# Mutations in a minibinder against a bacterial cytokinin riboside 5'-monophosphate phosphoribohydrolase

The starting design was an 81-residue minibinder that laid two helices across a bacterial cytokinin riboside 5'-monophosphate phosphoribohydrolase. Helix 1 lay along a largely hydrophobic, helical surface of the target, while helix 2 also reached a proline-rich loop near the target's C-terminus. All structures and outcomes described here were computed predictions, and none was measured in an experiment.

Target sequence: MRLAVYTGASLGSDPLFPEAARAFATTLAHRGVGVVYGGGHVGLMGVVADAALAAGGEVVGVMPQSLVDDETAHTGLTELRIVRTMHERKAEMAALADGFVALPGGLGTLEEIFEAWTWLQVGVHAKPVGFLDVAGYWRPLLDAVASMSAAGLVRPEYRDAAVVAQDADELLARFAAWEAPRRRWSEPPVPGADAPAVRPAPRM

Starting binder sequence: SRFTPEQLDNALAFLKLHLFFQTNELGNLQEELADAKNSPKKDKDEIRELEYFIGAAERVIADLEEAIDKVEDEMERQRRQ

Structure prediction before any mutation:
């Protein structure tokens, strides 16, 4: 079992961010849950990878070749998968993971978790999507989504499908009980096309 | 009014950010599709996968544009009151 973990390329200003990231990754490893992530060694990404590895956990990185040279890939991972394109990175991470979680991070983290959430809506996968809400970091985003839903702009079942947890054990318990919402569209985006080989998540 | 100006501003900001992400993704997918079609290999499975994700991105963009229009209409209505 593996979770895709999205988080920042910096540590952030609050020492609670790296502390929570370390505790989260350590708990996943102790529960036999592997980490799939972008493969970088800096910031909260590095904290997650280092903590999971130090606790004996599996860590799989997925990186396009163009980023390996400048981002300095983490050298101690269980596996580093190198792909050709950004789409291939996103698709490979989704295929390897049974669920997706955002830890504190910047715009890149937000883009990644929005895509996983959007792919759920479109039906690319049927896997849980969640946020680790460290010291209220995600509250402004979650309040905006709640306002969108109250205005009828986001379907309530997709708002409610996103898990918000304070620690790894809460997240894992909520993911294990999680049920996929009804798809936004019943028809494929290309007539007669099957969804790609990104498999729906088994129940965790 | 059902929503405060702050709630509408926040919703609009996040909808526009999501639209920006999806528009960039669509552009990247279209470029990858053009590359795949111009490749001597012409991998039919890759082309089909890219076309699927392009269609998916186009659907999401249309939803976001409609949602943005609704928020902007409500903001304009509140200014007239």
């Amino acid at each position: 079992m593996r979770l895709a973990v999205y988080t920042g390329a910096s540590l952030g200003s609050d020492p609670l961010f790296p502390e929570a990231a370390r505790a989260f990754a350590t708990t996943l490893a102790h529960r036999g849950v592997g980490v799939v992530y972008g493969g970088g060694h800096v910031g909260l990404m590095g904290v997650v990878a280092d903590a999971a590895l130090a606790a004996g956990g599996e860590v799989v990185g997925v990186m396009p070749q163009s980023l390996v040279d400048d981002e300095t890939a983490h050298t101690g991972l269980t596996e580093l998968r190198i792909v050709r394109t950004m789409h291939e990175r996103k698709a490979e991470m989704a295929a390897l993971a049974d669920g997706f979680v955002a830890l504190p991070g910047g715009l890149g983290t937000l883009e990644e978790i929005f895509e996983a959430w959007t792919w759920l809506q479109v039906g690319v996968h049927a896997k849980p999507v969640g946020f680790l809400d460290v010291a209220g970091y995600w509250r402004p985003l979650l309040d905006a989504v709640a306002s969108m839903s109250a205005a009828g702009l986001v379907r309530p079942e997709y708002r409610d499908a996103a898990v918000v947890a304070q620690d790894a054990d809460e997240l894992l318990a909520r993911f294990a009980a999680w049920e996929a919402p009804r798809r936004r569209w019943s028809e494929p985006p290309v007539p007669g096309a099957d969804a790609p080989a990104v498999r729906p998540a088994p129940r965790m | 009014s059902r929503f405060t100006p702050e709630q509408l501003d926040n919703a609009l900001a996040f909808l526009k950010l999501h639209l920006f992400f999806q528009t960039n993704e669509l552009g990247n997918l279209q470029e990858e599709l053009a590359d795949a079609k111009n490749s001597p290999k012409k991998d039919k499975d890759e082309i089909r996968e890219l076309e699927y994700f392009i269609g998916a991105a186009e659907r999401v963009i249309a939803d976001l544009e409609e949602a943005i229009d609704k928020v902007e209409d409500e903001m304009e209505r509140q200014r007239r009151q």

On helix 1, binder Phe14, Leu15, His18 and Phe21 covered a surface that included target Leu110, Phe114, Leu141 and Met148. On helix 2, binder Tyr52 and Arg59 met the proline-rich loop, and Phe53 sat against target His87 and Trp119. Each candidate was made from the running best and compared with it, beginning with the starting design.

Candidate 1. The mutation p.Ala56Arg was predicted to destabilize the complex severely. Binder Ala56, on helix 2, had rested against target Val122 and Pro189, whereas the arginine variant could not be placed with confidence. A long, charged side chain probably suited these nonpolar neighbours poorly, since they offered nothing to compensate for burying its charge. The starting design remained the running best.

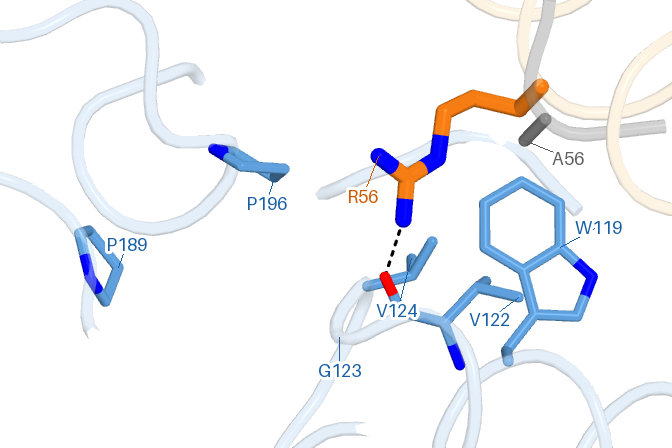
Close-up of p.Ala56Arg, with the old side chain in gray, the new one in orange and target residues, including Trp119, Val122 and Pro189, in blue. Dashes in these pictures mark polar contacts in a single prediction; the text goes by what most predictions agree on, which may be fewer bonds.

Candidate 2. With p.Phe53Met, the design was expected to be a much weaker binder. The ring of binder Phe53 had nestled among target His87, Trp119, Val124 and Pro196, linking the helical surface to the loop. No reliable pose emerged with methionine. Although also hydrophobic, its thin, flexible chain presumably could not replace the broad face of the ring, and Phe53 was kept.

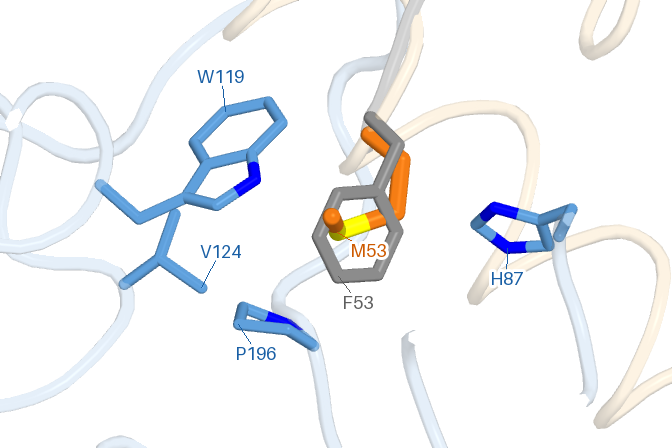
The site of p.Phe53Met, with target His87, Trp119, Val124 and Pro196.

Candidate 3. The p.Arg59Phe variant was expected to be a weaker binder and was set aside. From helix 2, binder Arg59 had lain against target Trp185 and Pro189 while hydrogen bonding to the backbone of Glu187 and Pro188. The variant's placement was uncertain, but a phenylalanine side chain cannot donate such bonds, which may explain the loss.

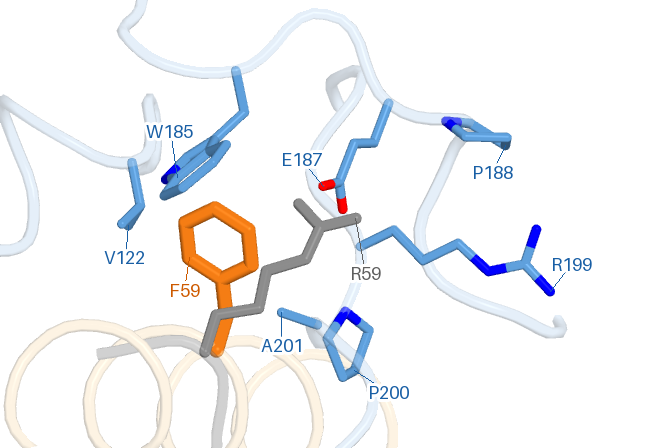
The mutation p.Arg59Phe, shown with target Val122, Trp185, Glu187 and Pro188.

Candidate 4. A large destabilization of the complex was predicted for p.Tyr52Asp. Binder Tyr52, on helix 2, had spread over target loop residues Pro189, Asp194, Ala195 and Pro196. The aspartate variant gave no trustworthy arrangement to inspect. Likely causes were the loss of an aromatic ring, a good partner for proline, and the arrival of a negative charge near target Asp194.

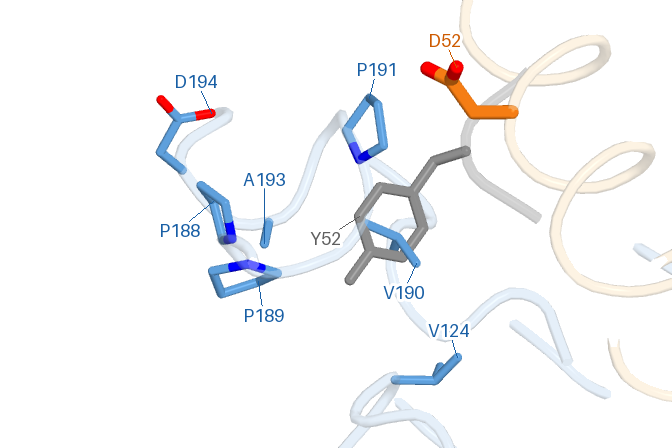
View of p.Tyr52Asp with target Pro188, Pro189, Val190 and Asp194.

Candidate 5. The mutation p.Arg59Lys was predicted to destabilize the complex. Lysine preserved the positive charge of binder Arg59, but its contacts could not be assigned reliably. Charge alone therefore seemed insufficient. Arginine's flat guanidinium group can pack against a ring while donating hydrogen bonds in several directions, a combination that plausibly suited target Trp185 and the nearby backbone.

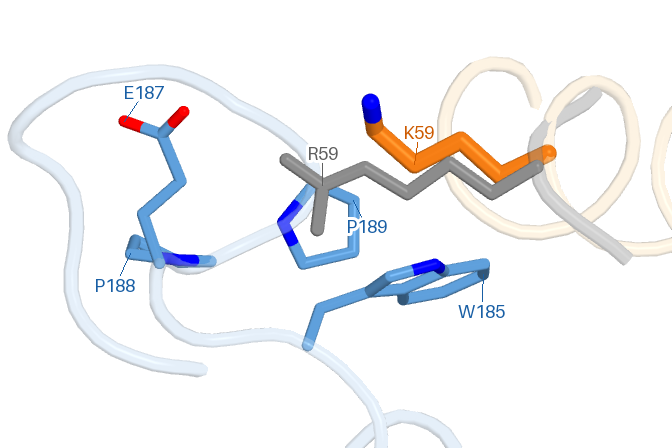
Target Trp185, Glu187, Pro188 and Pro189 around the binder mutation p.Arg59Lys.

Candidate 6. Carrying p.Tyr52Met, the design was expected to be a weaker binder. The tyrosine's packing against target Pro189 and Pro196 gave way to an ill-defined pose. The penalty was smaller than with aspartate, which suggested that a nonpolar chain could supply part of what the aromatic ring offered the loop. Binder Tyr52 stayed.

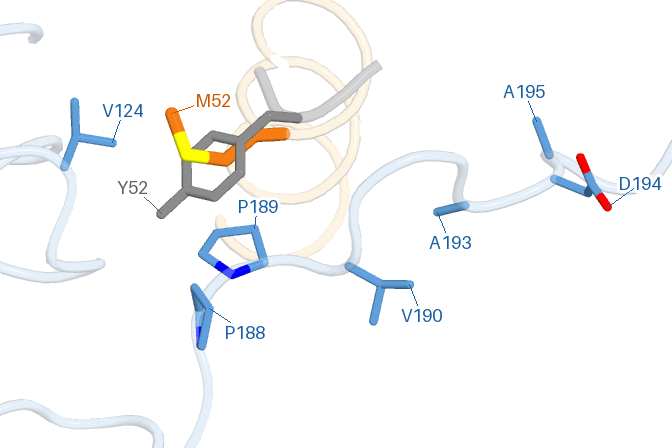
Close-up of p.Tyr52Met with target Pro189, Val190, Asp194 and Ala195.

Candidate 7. The change p.Leu29His was predicted to destabilize the complex greatly. Binder Leu29, on helix 1, had leaned on target His87, which binder Glu49, Leu50 and Phe53 also contacted. The variant had no dependable docking arrangement. A polar, rigid imidazole may have fitted badly where the two binder helices closed around the target histidine.

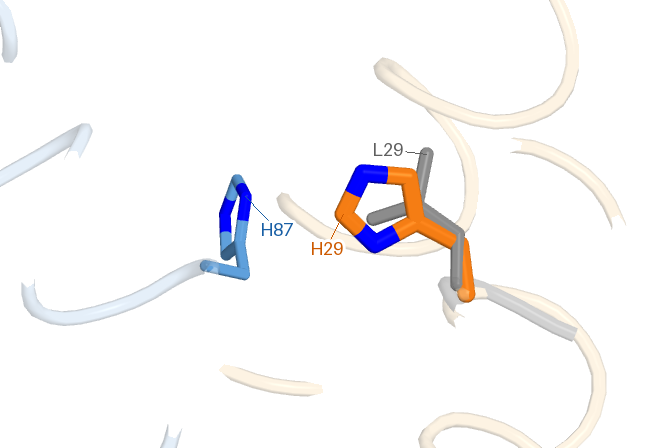
The p.Leu29His variant laid onto the earlier design's pose, with target His87.

Candidate 8. A much weaker binder was expected from p.Leu17Tyr. Binder Leu17, on helix 1, had only grazed target Leu107 and Leu110, and the tyrosine variant could not be positioned reliably. Losing such light contacts did not explain so large an effect. One possibility was that the bulky ring and its hydroxyl found no room against this nonpolar patch.

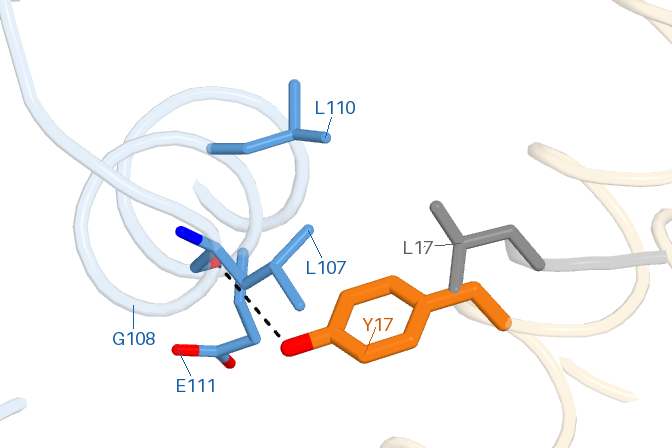
The site of p.Leu17Tyr, with target Leu107, Gly108, Leu110 and Glu111.

Candidate 9. For p.Arg59Glu, the prediction was a sharply destabilized complex, and the pose was left in doubt. Glutamate could not donate the hydrogen bonds that binder Arg59 had made to the backbone of target Glu187 and Pro188. Its negative charge may also have been repelled by the carbonyl oxygens there, consistent with a larger penalty than for phenylalanine or lysine. The running best was still the starting design.

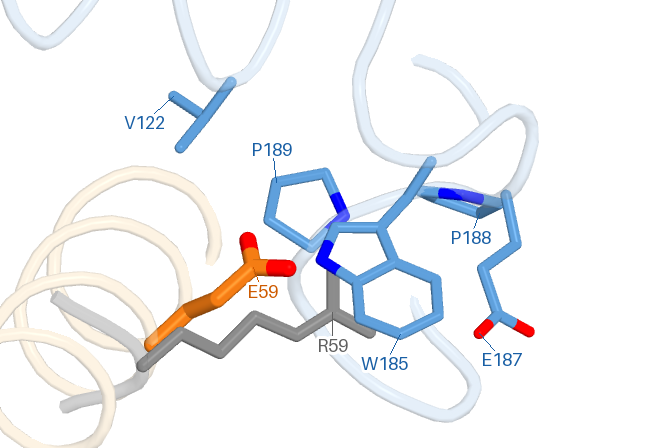
View of p.Arg59Glu with target Trp185, Glu187, Pro188 and Pro189.

Candidate 10. With p.Ala56Ile, the design was expected to be a much stronger binder. Binder Ile56 touched target Val122 and Pro189, just as alanine had, but its larger, branched side chain probably filled the space more completely. Given the arginine result, the site appeared to welcome added bulk that was compact and nonpolar. Elsewhere, binder Asp63 gained packing against target Arg184 and exchanged its packing on Trp185 for a hydrogen bond. This candidate became the running best.

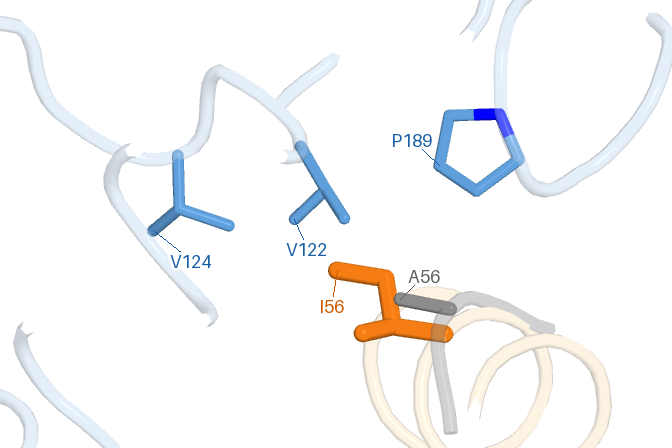
The mutation p.Ala56Ile, shown with target Val122, Val124 and Pro189.

Candidate 11. The mutation p.Asp63Tyr was predicted to destabilize the complex. Binder Asp63, on helix 2, had formed a salt bridge with target Arg184 and a hydrogen bond with Trp185. Tyrosine lost both, though it still lay against Arg184 and bonded to the backbone of target Leu153. Binder Ile56 also lost contact with target Val122. The new hydrogen bond apparently did not repay these losses, and Asp63 was retained.

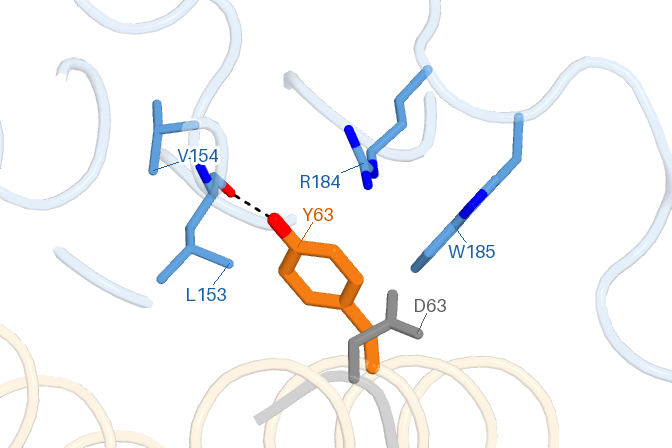
Target Leu153, Val154, Arg184 and Trp185 around the binder mutation p.Asp63Tyr.

Candidate 12. The change p.Glu25Thr was predicted to stabilize the complex. Binder Glu25, on helix 1, had made a salt bridge with target Lys90 but also sat close to the like charge of Glu115. Threonine only brushed target Lys90, Glu111 and Glu115, and binder Asp63 lost its packing against target Arg184. Removing a negative charge from this acidic neighbourhood seemed to be worth more than the salt bridge. Thr25 joined Ile56 in the running best.

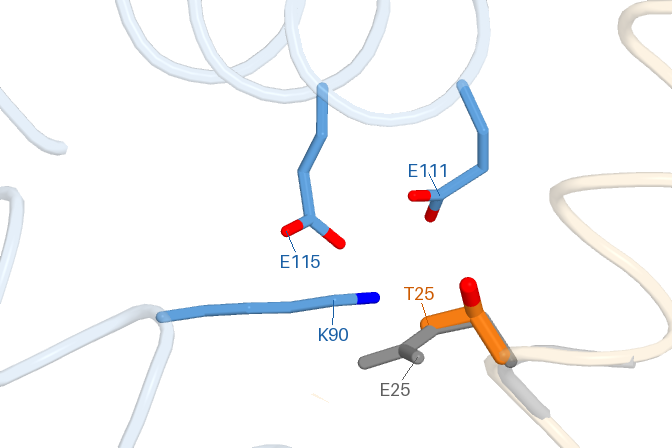
Close-up of p.Glu25Thr with target Lys90, Glu111 and Glu115.

Candidate 13. Predicted stability was essentially unchanged by p.Ala67Met. At this helix 2 position, alanine and methionine both rested on target Leu153. Binder Asp63 regained its packing against target Arg184, while binder Tyr52 lost a contact with target Val190. The longer side chain found no additional partner, and the mutation was not carried forward.

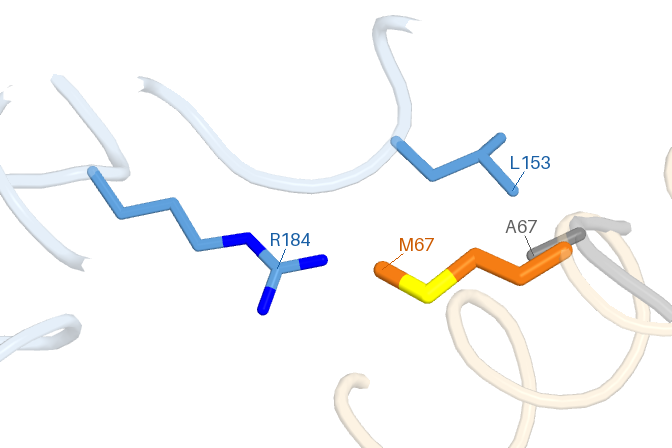
The site of p.Ala67Met, with target Leu153 and Arg184.

Candidate 14. The p.Ala11Met variant was expected to be a stronger binder. In the running best, binder Ala11 on helix 1 had scarcely reached target Met148, whereas methionine packed against both Ser147 and Met148, probably closing a gap. Binder Asn10 gained a hydrogen bond to the backbone of target Pro140 and a contact with Ala144. Binder Thr25 also gained a hydrogen bond to target Lys90, although binder Asp63 lost its bond to target Trp185. Met11 was carried forward with Thr25 and Ile56.

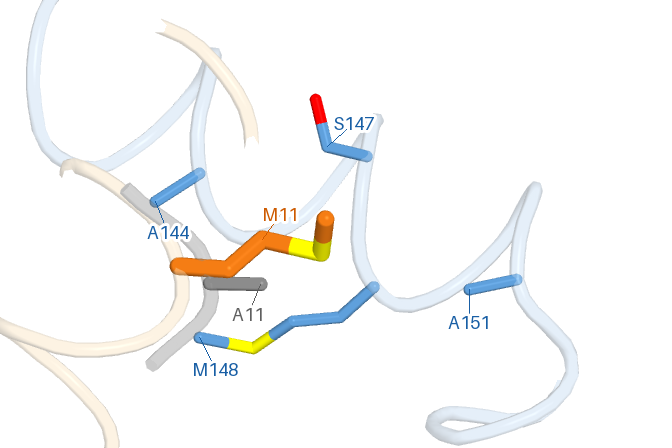
View of p.Ala11Met with target Ala144, Ser147, Met148 and Ala151.

Candidate 15. The mutation p.Met11Phe was predicted to destabilize the complex severely. Phenylalanine kept the contacts with target Ser147 and Met148 and added Ala151. However, binder Phe3 came away from target Ser147 and Ala150, and binder Asn10 lost its bond to the backbone of target Pro140. The rigid ring may have displaced its neighbours where flexible methionine had fitted among them. Met11 stayed in the running best.

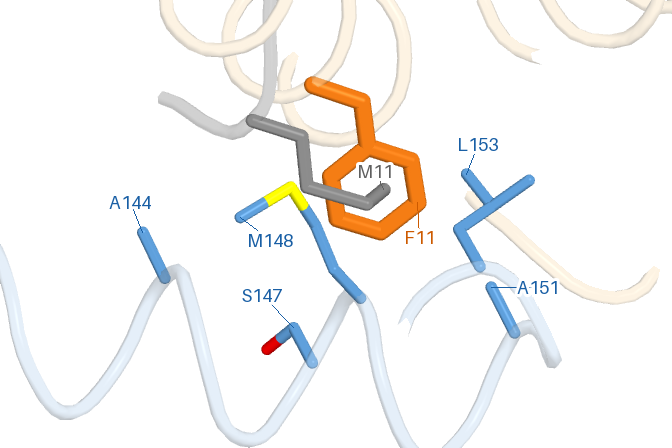
The mutation p.Met11Phe, shown with target Ala144, Ser147, Met148 and Ala151.

Candidate 16. With p.Leu29Met, the design was expected to bind about as strongly as the running best. Binder Leu29 had packed against target His87, which methionine touched only lightly. Set beside the histidine result, this suggested that a nonpolar, adaptable side chain mattered more here than its exact shape. Leucine was kept.

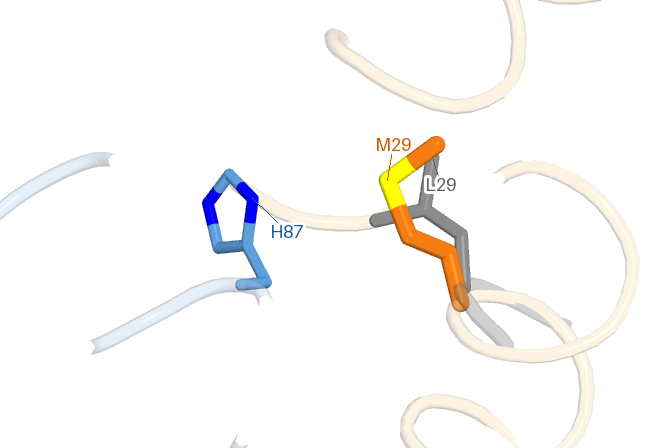
Close-up of p.Leu29Met with target His87.

Candidate 17. The change p.Leu17Ile was predicted to leave the stability of the complex about the same. Binder Leu17 by then lay against target Leu107, while isoleucine made only glancing contact with Leu110 and Phe114. The position seemed to tolerate an aliphatic side chain of equal size, in contrast to the larger tyrosine. The mutation was not adopted.

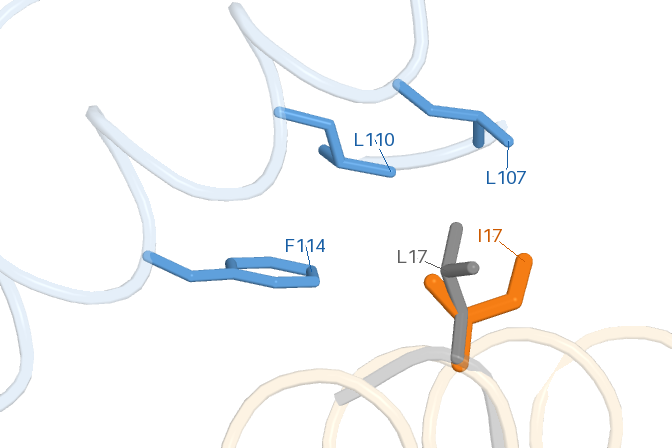
Target Leu107, Leu110 and Phe114 around the binder mutation p.Leu17Ile.

The best design overall was candidate 14, which carried p.Ala11Met + p.Glu25Thr + p.Ala56Ile. It was expected to be a much stronger binder than the starting design, and its interface was modelled with confidence.

Final binder sequence: SRFTPEQLDNMLAFLKLHLFFQTNTLGNLQEELADAKNSPKKDKDEIRELEYFIGIAERVIADLEEAIDKVEDEMERQRRQ

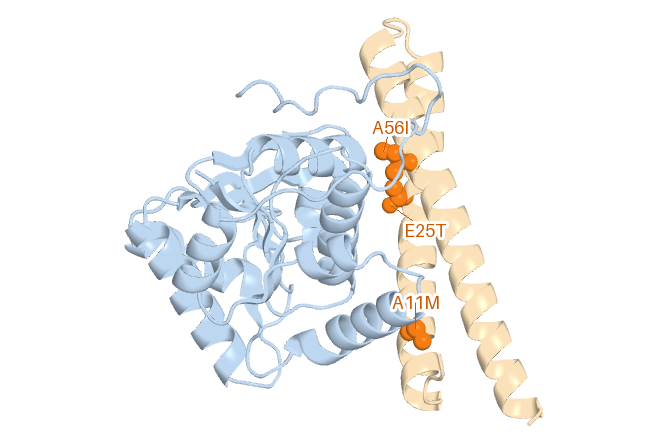
The whole final complex, with the target in pale blue, the binder in pale orange and the side chains that differ from the start as orange spheres.

On binder helix 2, the predictions favored aromatic rings at positions 52 and 53, against the target's proline-rich loop and its His87, Trp119 and Val124 patch respectively. They also favored a branched hydrophobic residue at 56 against target Val122 and Pro189, arginine at 59 to bond with the loop backbone, and aspartate at 63 to pair with target Arg184. Removing either ring, placing arginine at 56, or replacing Arg59 or Asp63 was disfavored in each case tried, while extra length at 67 brought no benefit.

On binder helix 1, Phe14, Leu15, His18 and Phe21 covered the target's hydrophobic surface but were never varied. Around them, the predictions favored flexible methionine at 11 to reach target Ser147 and Met148, a small neutral polar residue at 25, and medium-sized nonpolar side chains at 17 and 29. The features to avoid on this helix were a negative charge near target Glu115 and rigid rings at binder positions 11, 17 and 29.